# Substitutions in a minibinder against a Paramecium lipase-type protein

The target was a fungal lipase-type domain-containing protein from Paramecium, possibly just one domain of it. The site spanned short helical stretches and neighbouring loops, with a mix of hydrophobic, polar and charged side chains.

Target sequence: MKYLLVLIAIVSAFDYDPALANQLTAFSFAAYCNPENILSWDVGTISQQYPHLSKIQIFENIELETRGYIAYNSASQAITVVFRGSNNMKNFIADIDYKKIEFNTICKCQVHEGFFAAYTSLKVQLDVLLGEYRMKYPYAKYHVTGHSLGGAMATLFASELSMVGIKVTLVTVGSPRVGDSDFYDWFSTLKVTHSRLTNKKDIAPHLPPVKYEFEHVNTEIWYKDGVNYVICQEVKGEDQKCSASVLNPNLTDHLTYLGWSNNSCDAQTTE

Starting 67-residue minibinder: MKEYEFDGYKVDEETYKKILDLKEKGYLENSIPQPMPPDEFDDDDTEYVMVVDKDDPSEILLVFKVL

A model of the two together, with the target as the first chain:
């Protein structure tokens, strides 16, 4: 009877939605576009393929050079929150270190100090904007995404939304490891459906290393050849049949996911 | 302006302090530096180096910029 009750309590199965992941990946790269073009939703092939974002507002910290945007997607009836990654990817990769800080007293877990600082630099503005969108769209779903550093910030934000009872769909794109084993354990109890996208030999998911007591949260979706994907095993630790096993990772595979990149901001499919 | 050395690579003071701290914690005892692969979208001549674990080269312990 004890063992049957434990099995029944773990009823939900992960169901990967590749079409939604493609859309949120595109939105995560739109965050690098010129702010005026984001606000008018004129971001090249991204907005041509996904035209239904509106009511867009940008949140940013000028000193720390952090940024994101919030929007309403009328096609999915979703409040959509997107965090931008670093404006210099080589410097970001080289600046990732090992220092951690306590995230909150409920999880009693630690997260990367730099990713936490980047997230908190945006939190006050985002909390105010989120309140406005929740009042205006009281029945909306919640979609959260980000590429690179933006993926790490998106993970932290999604976890805080879940703490206030919000069900979140989270897609992270080339995210580094965010926190420790306690963060992993706590995050797995949250109302967050997380697709953690990795691509080919992308270097970012290898950092910070497991040796420094960092651990990826589930669930990895590995685009091994950039087109076809593997849904990785949900285990504590990391699935060695997926991107964790990759040797000689590189930055090139970090810069384009599912055909989306910074170049998409200006790309045209006219005529 | 002020340059330091690690394993034959020239590094800035910030990088050198980070390496010393990692060494002090024992994290670099079984490690080896190797050049980071160049990317297709970067014309920049700046060299980056990955320091990996010798027994598990998928574990990247540090990435640093060469001066």
């Amino acid at each position: 009877m004890k063992y049957l009750l434990v099995l029944i309590a773990i009823v939900s199965a992960f169901d990967y939605d590749p079409a939604l992941a493609n859309q949120l990946t595109a939105f995560s790269f739109a965050a690098y576009c010129n702010p005026e073009n984001i606000l008018s939703w004129d971001v090249g092939t991204i907005s041509q393929q996904y035209p239904h974002l509106s009511k867009i507002q940008i949140f940013e910290n000028i000193e720390l050079e952090t940024r994101g945007y919030i929007a309403y997607n009328s096609a999915s009836q979703a409040i959509t929150v997107v965090f931008r990654g670093s404006n210099n990817m080589k410097n970001f990769i080289a600046d990732i270190d090992y220092k951690k800080i306590e995230f909150n007293t409920i999880c009693k877990c630690q997260v990367h100090e730099g990713f936490f600082a980047a997230y908190t630099s945006l939190k006050v503005q985002l909390d105010v904007l989120l309140g406005e969108y929740r009042m205006k769209y009281p029945y909306a779903k919640y979609h959260v995404t980000g590429h690179s550093l933006g993926g790490a910030m998106a993970t932290l934000f999604a976890s805080e939304l879940s703490m206030v009872g919000i069900k979140v769909t989270l897609v992270t794109v080339g995210s580094p490891r965010v926190g420790d084993s306690d963060f992993y354990d706590w995050f797995s109890t949250l109302k967050v459906t997380h697709s953690r996208l990795t691509n080919k030999k992308d270097i970012a998911p290898h950092l910070p290393p497991v040796k420094y007591e960092f651990e990826h949260v589930n669930t990895e979706i590995w685009y091994k050849d950039g087109v076809n994907y593997v849904i990785c095993q949900e285990v504590k630790g990391e699935d060695q049949k997926c991107s964790a096993s990759v040797l000689n990772p590189n930055l090139t595979d970090h810069l384009t996911y599912l055909g989306w990149s910074n170049n998409s901001c200006d790309a045209q499919t006219t005529e | 302006m002020k340059e330091y050395e690690f394993d034959g690579y020239k590094v800035d003071e910030e990088t050198y302090k980070k390496i010393l701290d990692l060494k002090e914690k024992g994290y670099l005892e079984n490690s080896i530096p190797q050049p980071m692969p160049p990317d297709e979208f970067d014309d920049d001549d700046t060299e980056y180096v990955m320091v990996v674990d010798k027994d598990d080269p998928s574990e990247i312990l540090l990435v640093f910029k060469v001066l």

All structures and outcomes here came from computer prediction, with nothing measured at the bench. Each mutant was built on the running best and compared with it. Substituted residues always belong to the binder, and the partners they touched belong to the target.

## Met36→His, Glu59→Tyr and Leu61→Val

Met36 lay against target Ile203. Glu59 hydrogen-bonded to the target backbone at Val210 and Lys211, and Leu61 rested on Lys211 and Tyr212. Our model suggested that these substitutions greatly hindered recognition of the target. No reliable pose emerged, so the contacts could not show which was responsible.

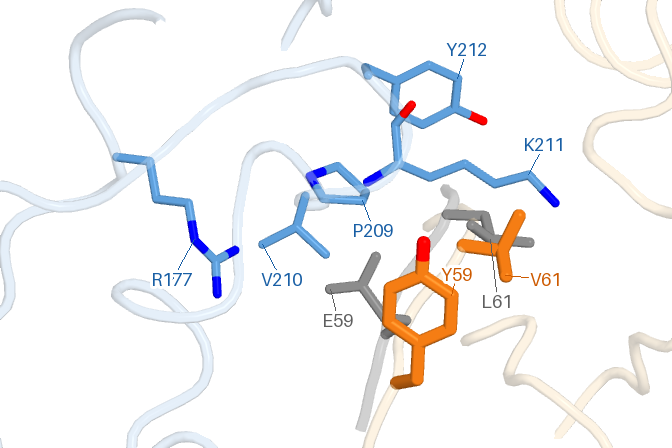
Glu59→Tyr and Leu61→Val near target Pro209 to Tyr212, with old side chains gray, new ones orange and target residues blue. Each close-up shows one of several predicted models, with close polar atoms joined by dashes; the text follows the consensus of the predictions, so the two can differ.

## Lys25→Glu and Leu61→Lys

Lys25 leaned on target Tyr98, while Leu61 touched Lys211 and Tyr212. This variant was predicted to leave the binder far less able to bind. Glu25 made no consistent contact. Lys61 formed backbone hydrogen bonds but placed its positive charge near target Lys211, so repulsion may have contributed.

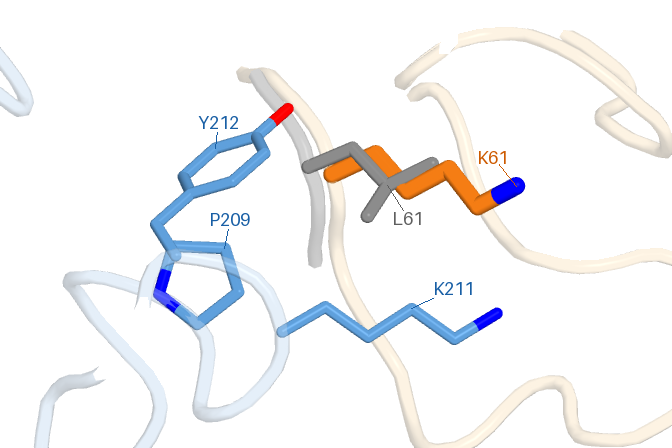
Leu61→Lys beside target Pro209, Lys211 and Tyr212.

## Gln34→Glu and Glu59→Arg

Gln34 hydrogen-bonded to target Asn248, and Glu59 held the backbone of Val210 and Lys211. The mutant was predicted to show much weaker binding than the running best. Glu34 only grazed Asn248, Arg59 found no stable partner, and binder Asp53 lost its salt bridge to Lys211. Glutamate can accept hydrogen bonds from backbone NH groups, whereas arginine's side chain is a donor, which probably made it a poor replacement.

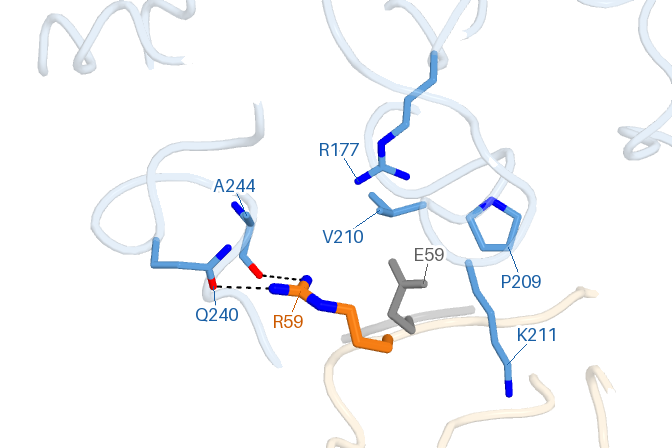
Glu59→Arg with target Arg177, Pro209, Val210 and Lys211.

## Lys18→His, Asp21→Leu and Glu40→Ile

Lys18 hydrogen-bonded to the backbone of target Ala94, Asp21 to Tyr98, and Glu40, through its own backbone, to Thr252. The model suggested that this combination severely impaired recognition. His18 settled against Asp97, while Leu21 and Ile40 scarcely reached their partners. Losing these hydrogen bonds together was a plausible cause.

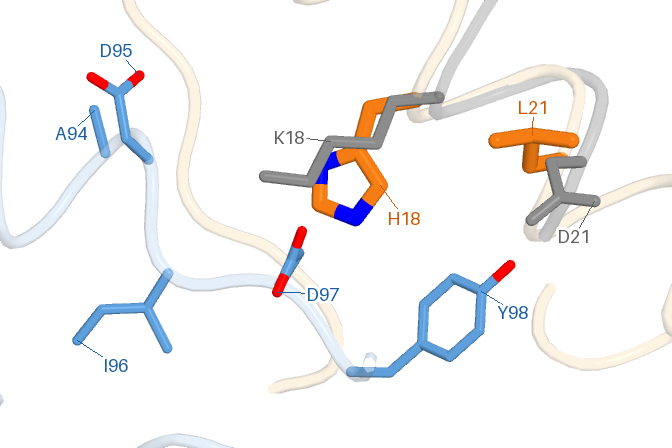
Lys18→His and Asp21→Leu along target Ala94 to Tyr98.

## Gln34→Leu, Pro38→Asp and Ser58→His

Gln34 bonded to target Asn248, Pro38 brushed Thr252, and Ser58 hydrogen-bonded to His206 and Ala244. The variant was expected to be about as able to bind as before. Leu34 gave up its bond, but Asp38 gained one to Thr252, and His58 bonded to the Ser245 backbone while lying along Val246 and Leu247. Gains and losses may have cancelled.

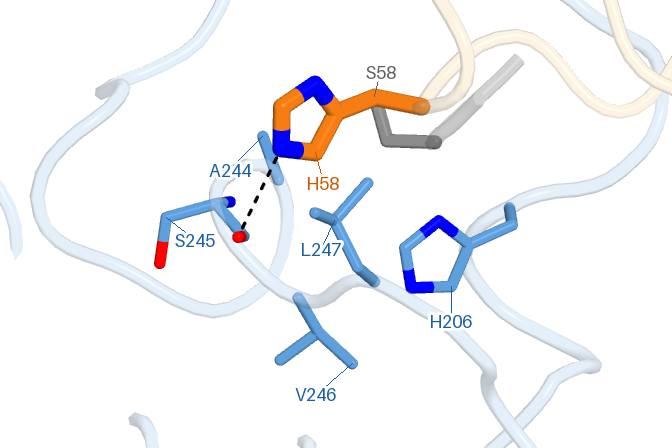
Ser58→His among target His206 and Ala244 to Leu247.

## Gln34→Glu and Met50→Trp

Gln34 bonded to target Asn248, and Met50 sat against Ile203 and Pro249. This mutant was predicted to bind more weakly than the running best. Glu34 lost contact, and Trp50 reached only the partners methionine already had. Binder Ser58 and Ile60 also lost contacts, so the bulky indole may have disturbed the fit nearby.

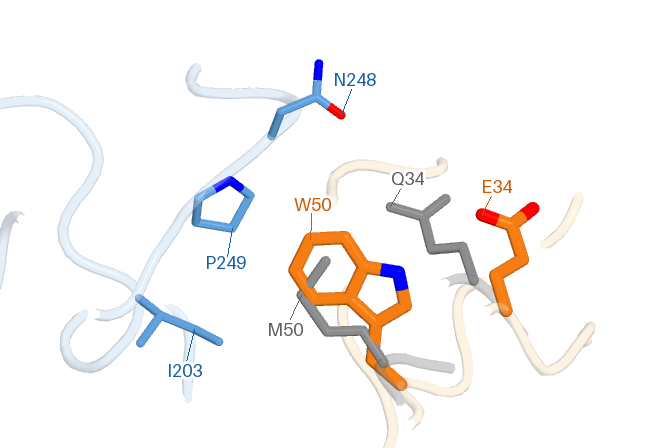
Met50→Trp and Gln34→Glu near target Ile203, Asn248 and Pro249.

## Tyr27→Leu and Glu59→Trp

Tyr27 lay on target Tyr212 and made a backbone hydrogen bond to Lys211, beside the stretch held by Glu59. Our model suggested that the pair strongly hindered recognition. With no dependable pose, the cause stayed uncertain, though every mutant lacking Glu59 had so far fared badly.

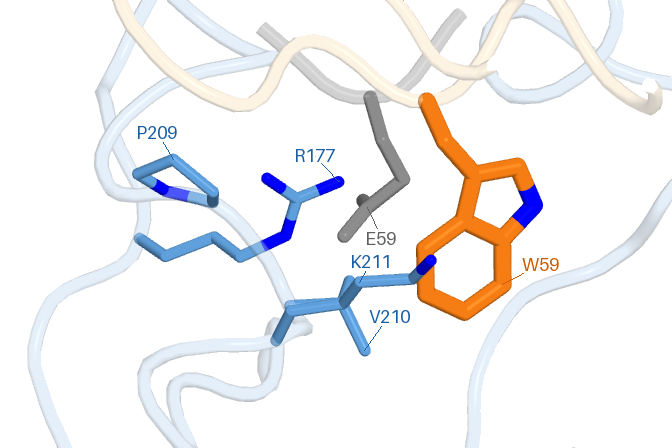
Glu59→Trp with target Arg177, Pro209, Val210 and Lys211.

## Asp12→Ser and Glu40→Asp

Asp12 had no regular partner, while Glu40 touched and hydrogen-bonded to target Thr252. These substitutions were predicted to leave the binder roughly as able to bind. Ser12 stayed out of the interface and Asp40 hardly met Thr252, suggesting that this contact mattered little.

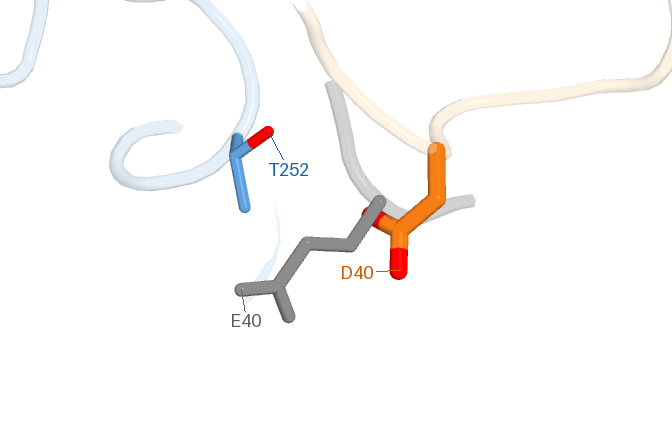
Glu40→Asp beside target Thr252.

## Tyr27→Leu, Tyr48→Leu and Ile60→Val

Tyr27 contacted target Lys211 and Tyr212. Tyr48 lay on Lys90 and Ala94 and bonded to Asn91, while Ile60 nestled among Ile203, His206, Leu207 and Pro249. The variant was predicted to bind more strongly, and it became the running best with all three substitutions carried forward.

Leu27 kept Lys211, Leu48 kept Lys90, and Val60 kept all its partners except Pro249. Binder Asp21 and Lys25 now reached target Tyr212. Smaller side chains may have let the binder's helix settle against that ring, although no single substitution could be credited. Leu27's presence here also pointed to Trp59 as the earlier problem.

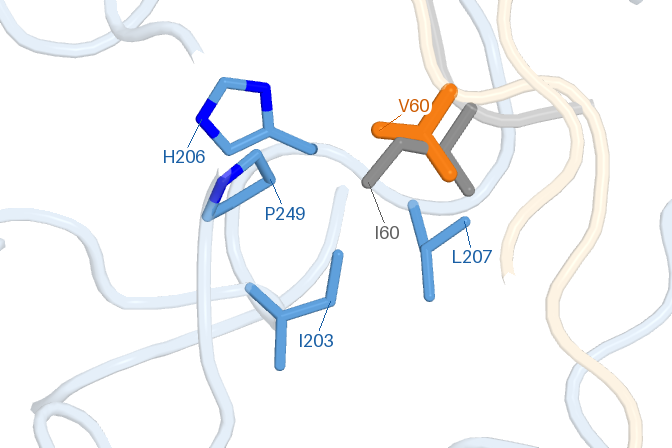
Ile60→Val among target Ile203, His206, Leu207 and Pro249.

## Leu27→Tyr, Leu48→Tyr and Glu59→Gln

Leu27 touched target Lys211, Leu48 touched Lys90, and Glu59 bonded to the backbone of Val210 and Lys211. The model suggested that these changes hindered recognition. Tyr27 returned to Tyr212, and binder Asp21 and Lys25 lost their hold on it. Gln59 kept only the Lys211 bond. Either the restored tyrosines or the missing carboxylate could have been responsible.

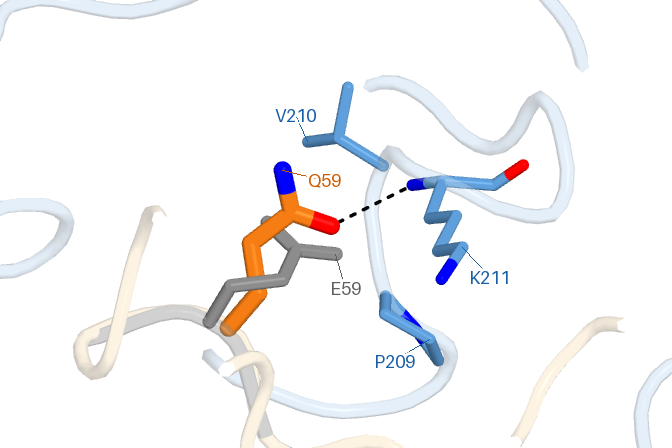
Glu59→Gln beside target Pro209, Val210 and Lys211.

## Asp45→Arg and Asp53→Glu

Asp45 lightly touched target Lys90, and Asp53 formed a salt bridge with Lys211. The variant was expected to be far less able to bind. No trustworthy pose was found. Arginine may have been repelled by Lys90, or the longer glutamate may have misplaced the charge facing Lys211.

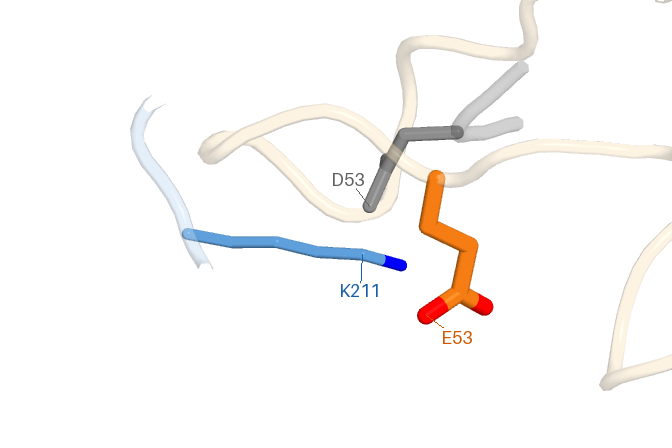
Asp53→Glu beside target Lys211.

## Asp44→Tyr and Ser58→Tyr

Asp44 made a salt bridge and a backbone hydrogen bond with target Lys90. Ser58 bonded to His206 and Ala244 and touched Ser245. This mutant was predicted to bind much more weakly, and it gave no convincing pose. Since histidine had been tolerated at 58, a ring there was not necessarily the trouble, and losing the charge at 44 may also have hurt.

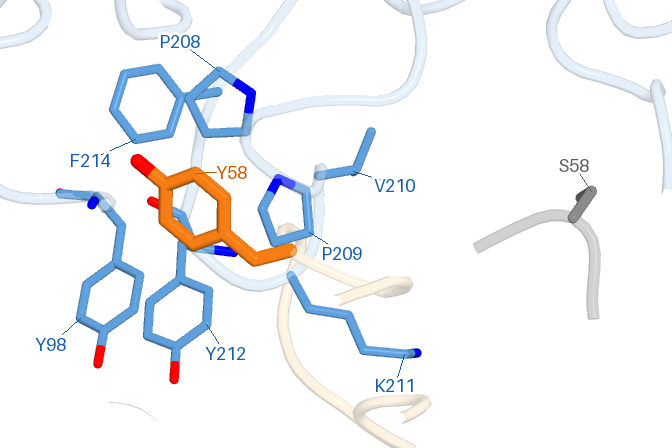
Ser58→Tyr laid onto the earlier design's pose, with target Tyr98, Pro208 to Tyr212 and Phe214.

## Phe41→Ile and Leu61→Trp

Phe41 sat among target Met89, Lys90, Leu251 and Leu255, and Leu61 rested on Lys211. Our model suggested that the pair sharply reduced recognition. The pose was unreliable, but isoleucine may have underfilled the aromatic ring's place, or tryptophan may have fitted poorly at 61.

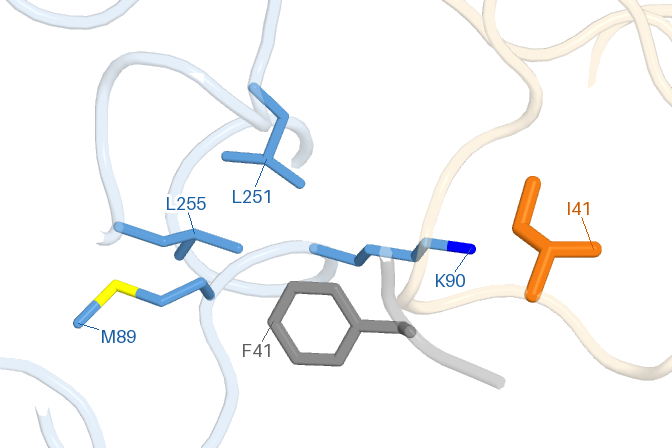
Phe41→Ile laid onto the earlier design's pose, among target Met89, Lys90, Leu251 and Leu255.

## Leu27→Glu, Asp45→Ser and Phe64→Gly

Leu27 lay on target Lys211, while Asp45 and Phe64 only skimmed Lys90 and Ala94, respectively. The variant was predicted to leave the binder less able to bind. Glu27 gained a salt bridge to Lys211, but binder Asp21 lost its bond to Tyr212 and Phe41 lost some packing. Glycine tends to destabilize strands, so Gly64 may have loosened the binder itself.

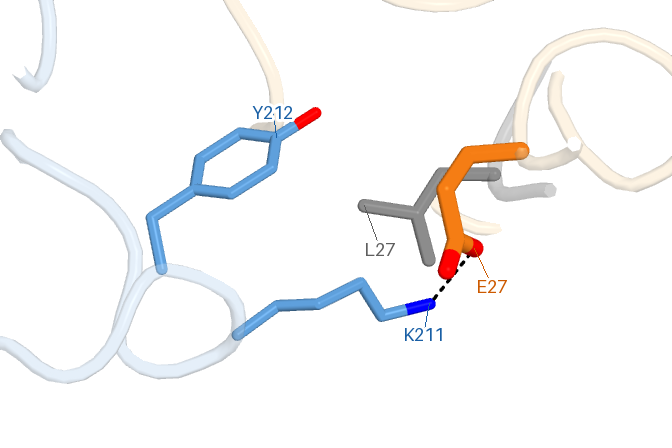
Leu27→Glu beside target Lys211 and Tyr212.

## Lys18→Arg and Val60→Ile

Lys18 bonded to the backbone of target Ala94 and contacted Tyr98, while Val60 touched Ile203, His206 and Leu207. Predicted binding was on par with the running best, which was retained. Arg18 kept the Ala94 bond, and Ile60 reached Pro249 again. Both positions seemed to accept a close chemical relative, hinting that Val60 had not driven the earlier gain.

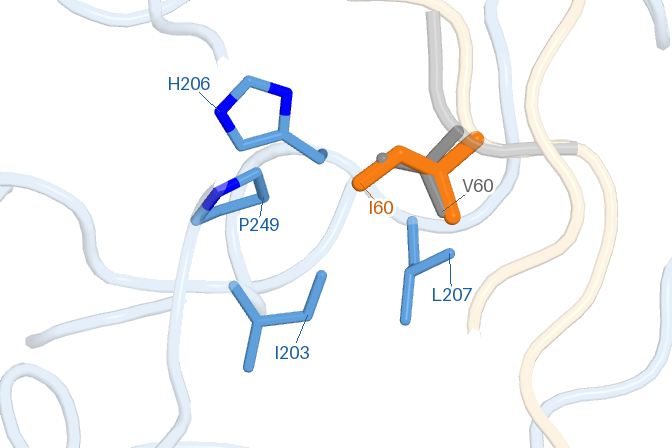
Val60→Ile among target Ile203, His206, Leu207 and Pro249.

## Phe41→Tyr and Met50→Gln

Phe41 lay among target Met89, Lys90, Leu251 and Leu255, and Met50 touched Asn248 and Pro249. The model suggested that these substitutions enhanced recognition, and both were carried into a new running best.

Tyr41 kept the ring's partners, added Asn88 and hydrogen-bonded to the Met89 backbone. Gln50 stayed against Pro249 and bonded to its backbone. Binder Lys18 also gained bonds to the backbone of Asp95 and Ile96. Each substitution added a polar group without much change in size, which probably helped, though their shares could not be separated.

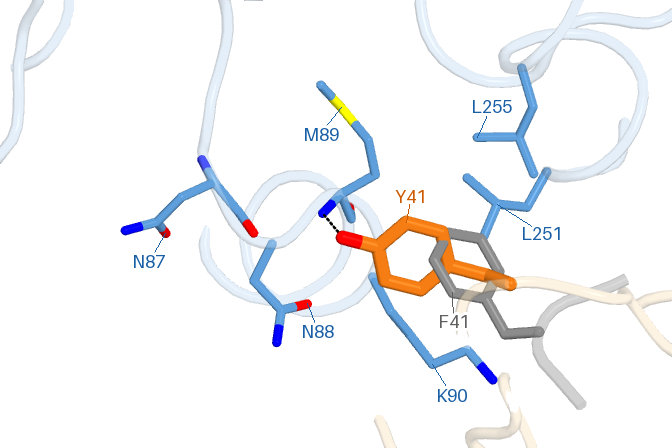
Phe41→Tyr among target Asn87 to Lys90, Leu251 and Leu255.

## Leu27→Ile, Ser58→Val and Phe64→Arg

Leu27 touched target Lys211, Ser58 bonded to His206 and Ala244, and Phe64 grazed Ala94. This variant was expected to be much less able to bind. No credible pose was available to explain it. Unlike serine or histidine, valine at 58 had no side-chain group to hydrogen-bond with the target backbone, which was one possible cause.

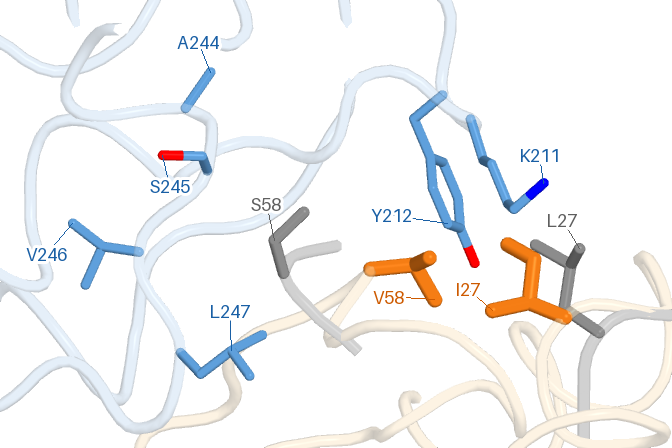
Ser58→Val and Leu27→Ile laid onto the earlier design's pose, near target Lys211, Tyr212 and Ala244 to Leu247.

## Asp53→Ser and Leu61→Arg

Asp53 and Leu61 both lay against target Lys211, and Leu61's backbone bonded to Tyr98. The mutant was predicted to show far weaker binding than the running best. It had no well-defined pose, but removing a negative charge and adding a positive one beside Lys211 was a likely liability.

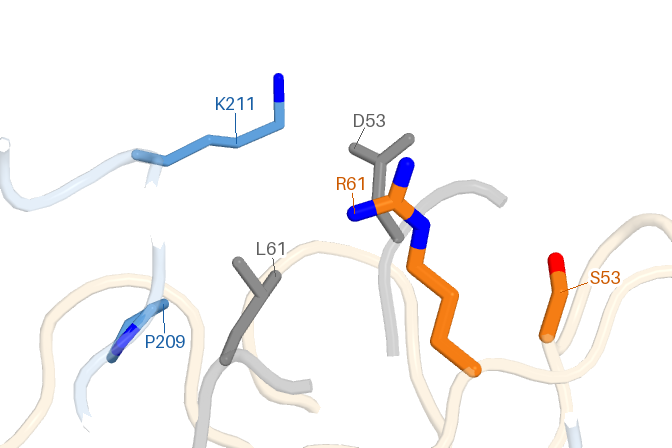
Leu61→Arg and Asp53→Ser laid onto the earlier design's pose, near target Pro209 and Lys211.

## The overall best design

The best design carried Tyr27→Leu, Phe41→Tyr, Tyr48→Leu, Met50→Gln and Ile60→Val. It was predicted to bind far better than the starting design, with a confidently modelled interface.

Its sequence: MKEYEFDGYKVDEETYKKILDLKEKGLLENSIPQPMPPDEYDDDDTELVQVVDKDDPSEVLLVFKVL

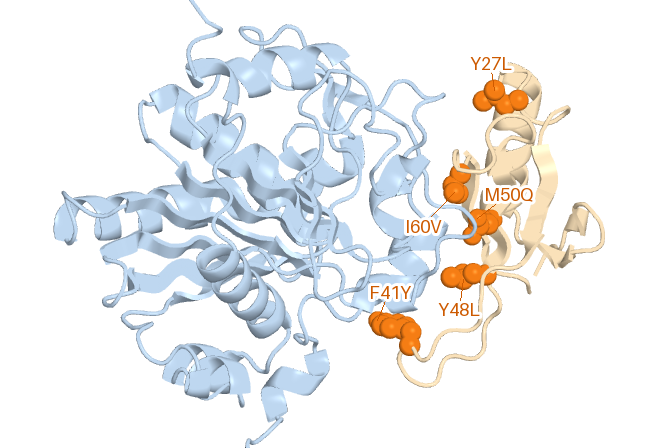
The whole final complex, with the target pale blue, the binder pale orange and side chains that differ from the start as orange spheres.

## What this target wants from a binder

The predictions favored keeping binder Glu59 against the backbone of target Val210 and Lys211, with Asp53 and Leu61 beside Lys211. Every mutant that altered one of these fared worse, although each carried other substitutions too. Valine or isoleucine at binder position 60 suited the hydrophobic patch around target Ile203 and Leu207. Leucines at 27 and 48 were favored as a pair, with Asp21 and Lys25 free to meet target Tyr212.

Elsewhere, the models favored side chains that could hydrogen-bond to the target's backbone: Tyr41 at Met89, Gln50 at Pro249, serine or histidine at 58 near Ala244 and Ser245, and lysine or arginine at 18 by Ala94. Acidic residues such as binder Asp39 complemented target Lys90.

The predictions argued against new positive charge near target Lys211 or Lys90, tryptophan at binder positions 50, 59 or 61, and losing the aromatic ring at 41 or 64, with the caveat that none of these was tested alone.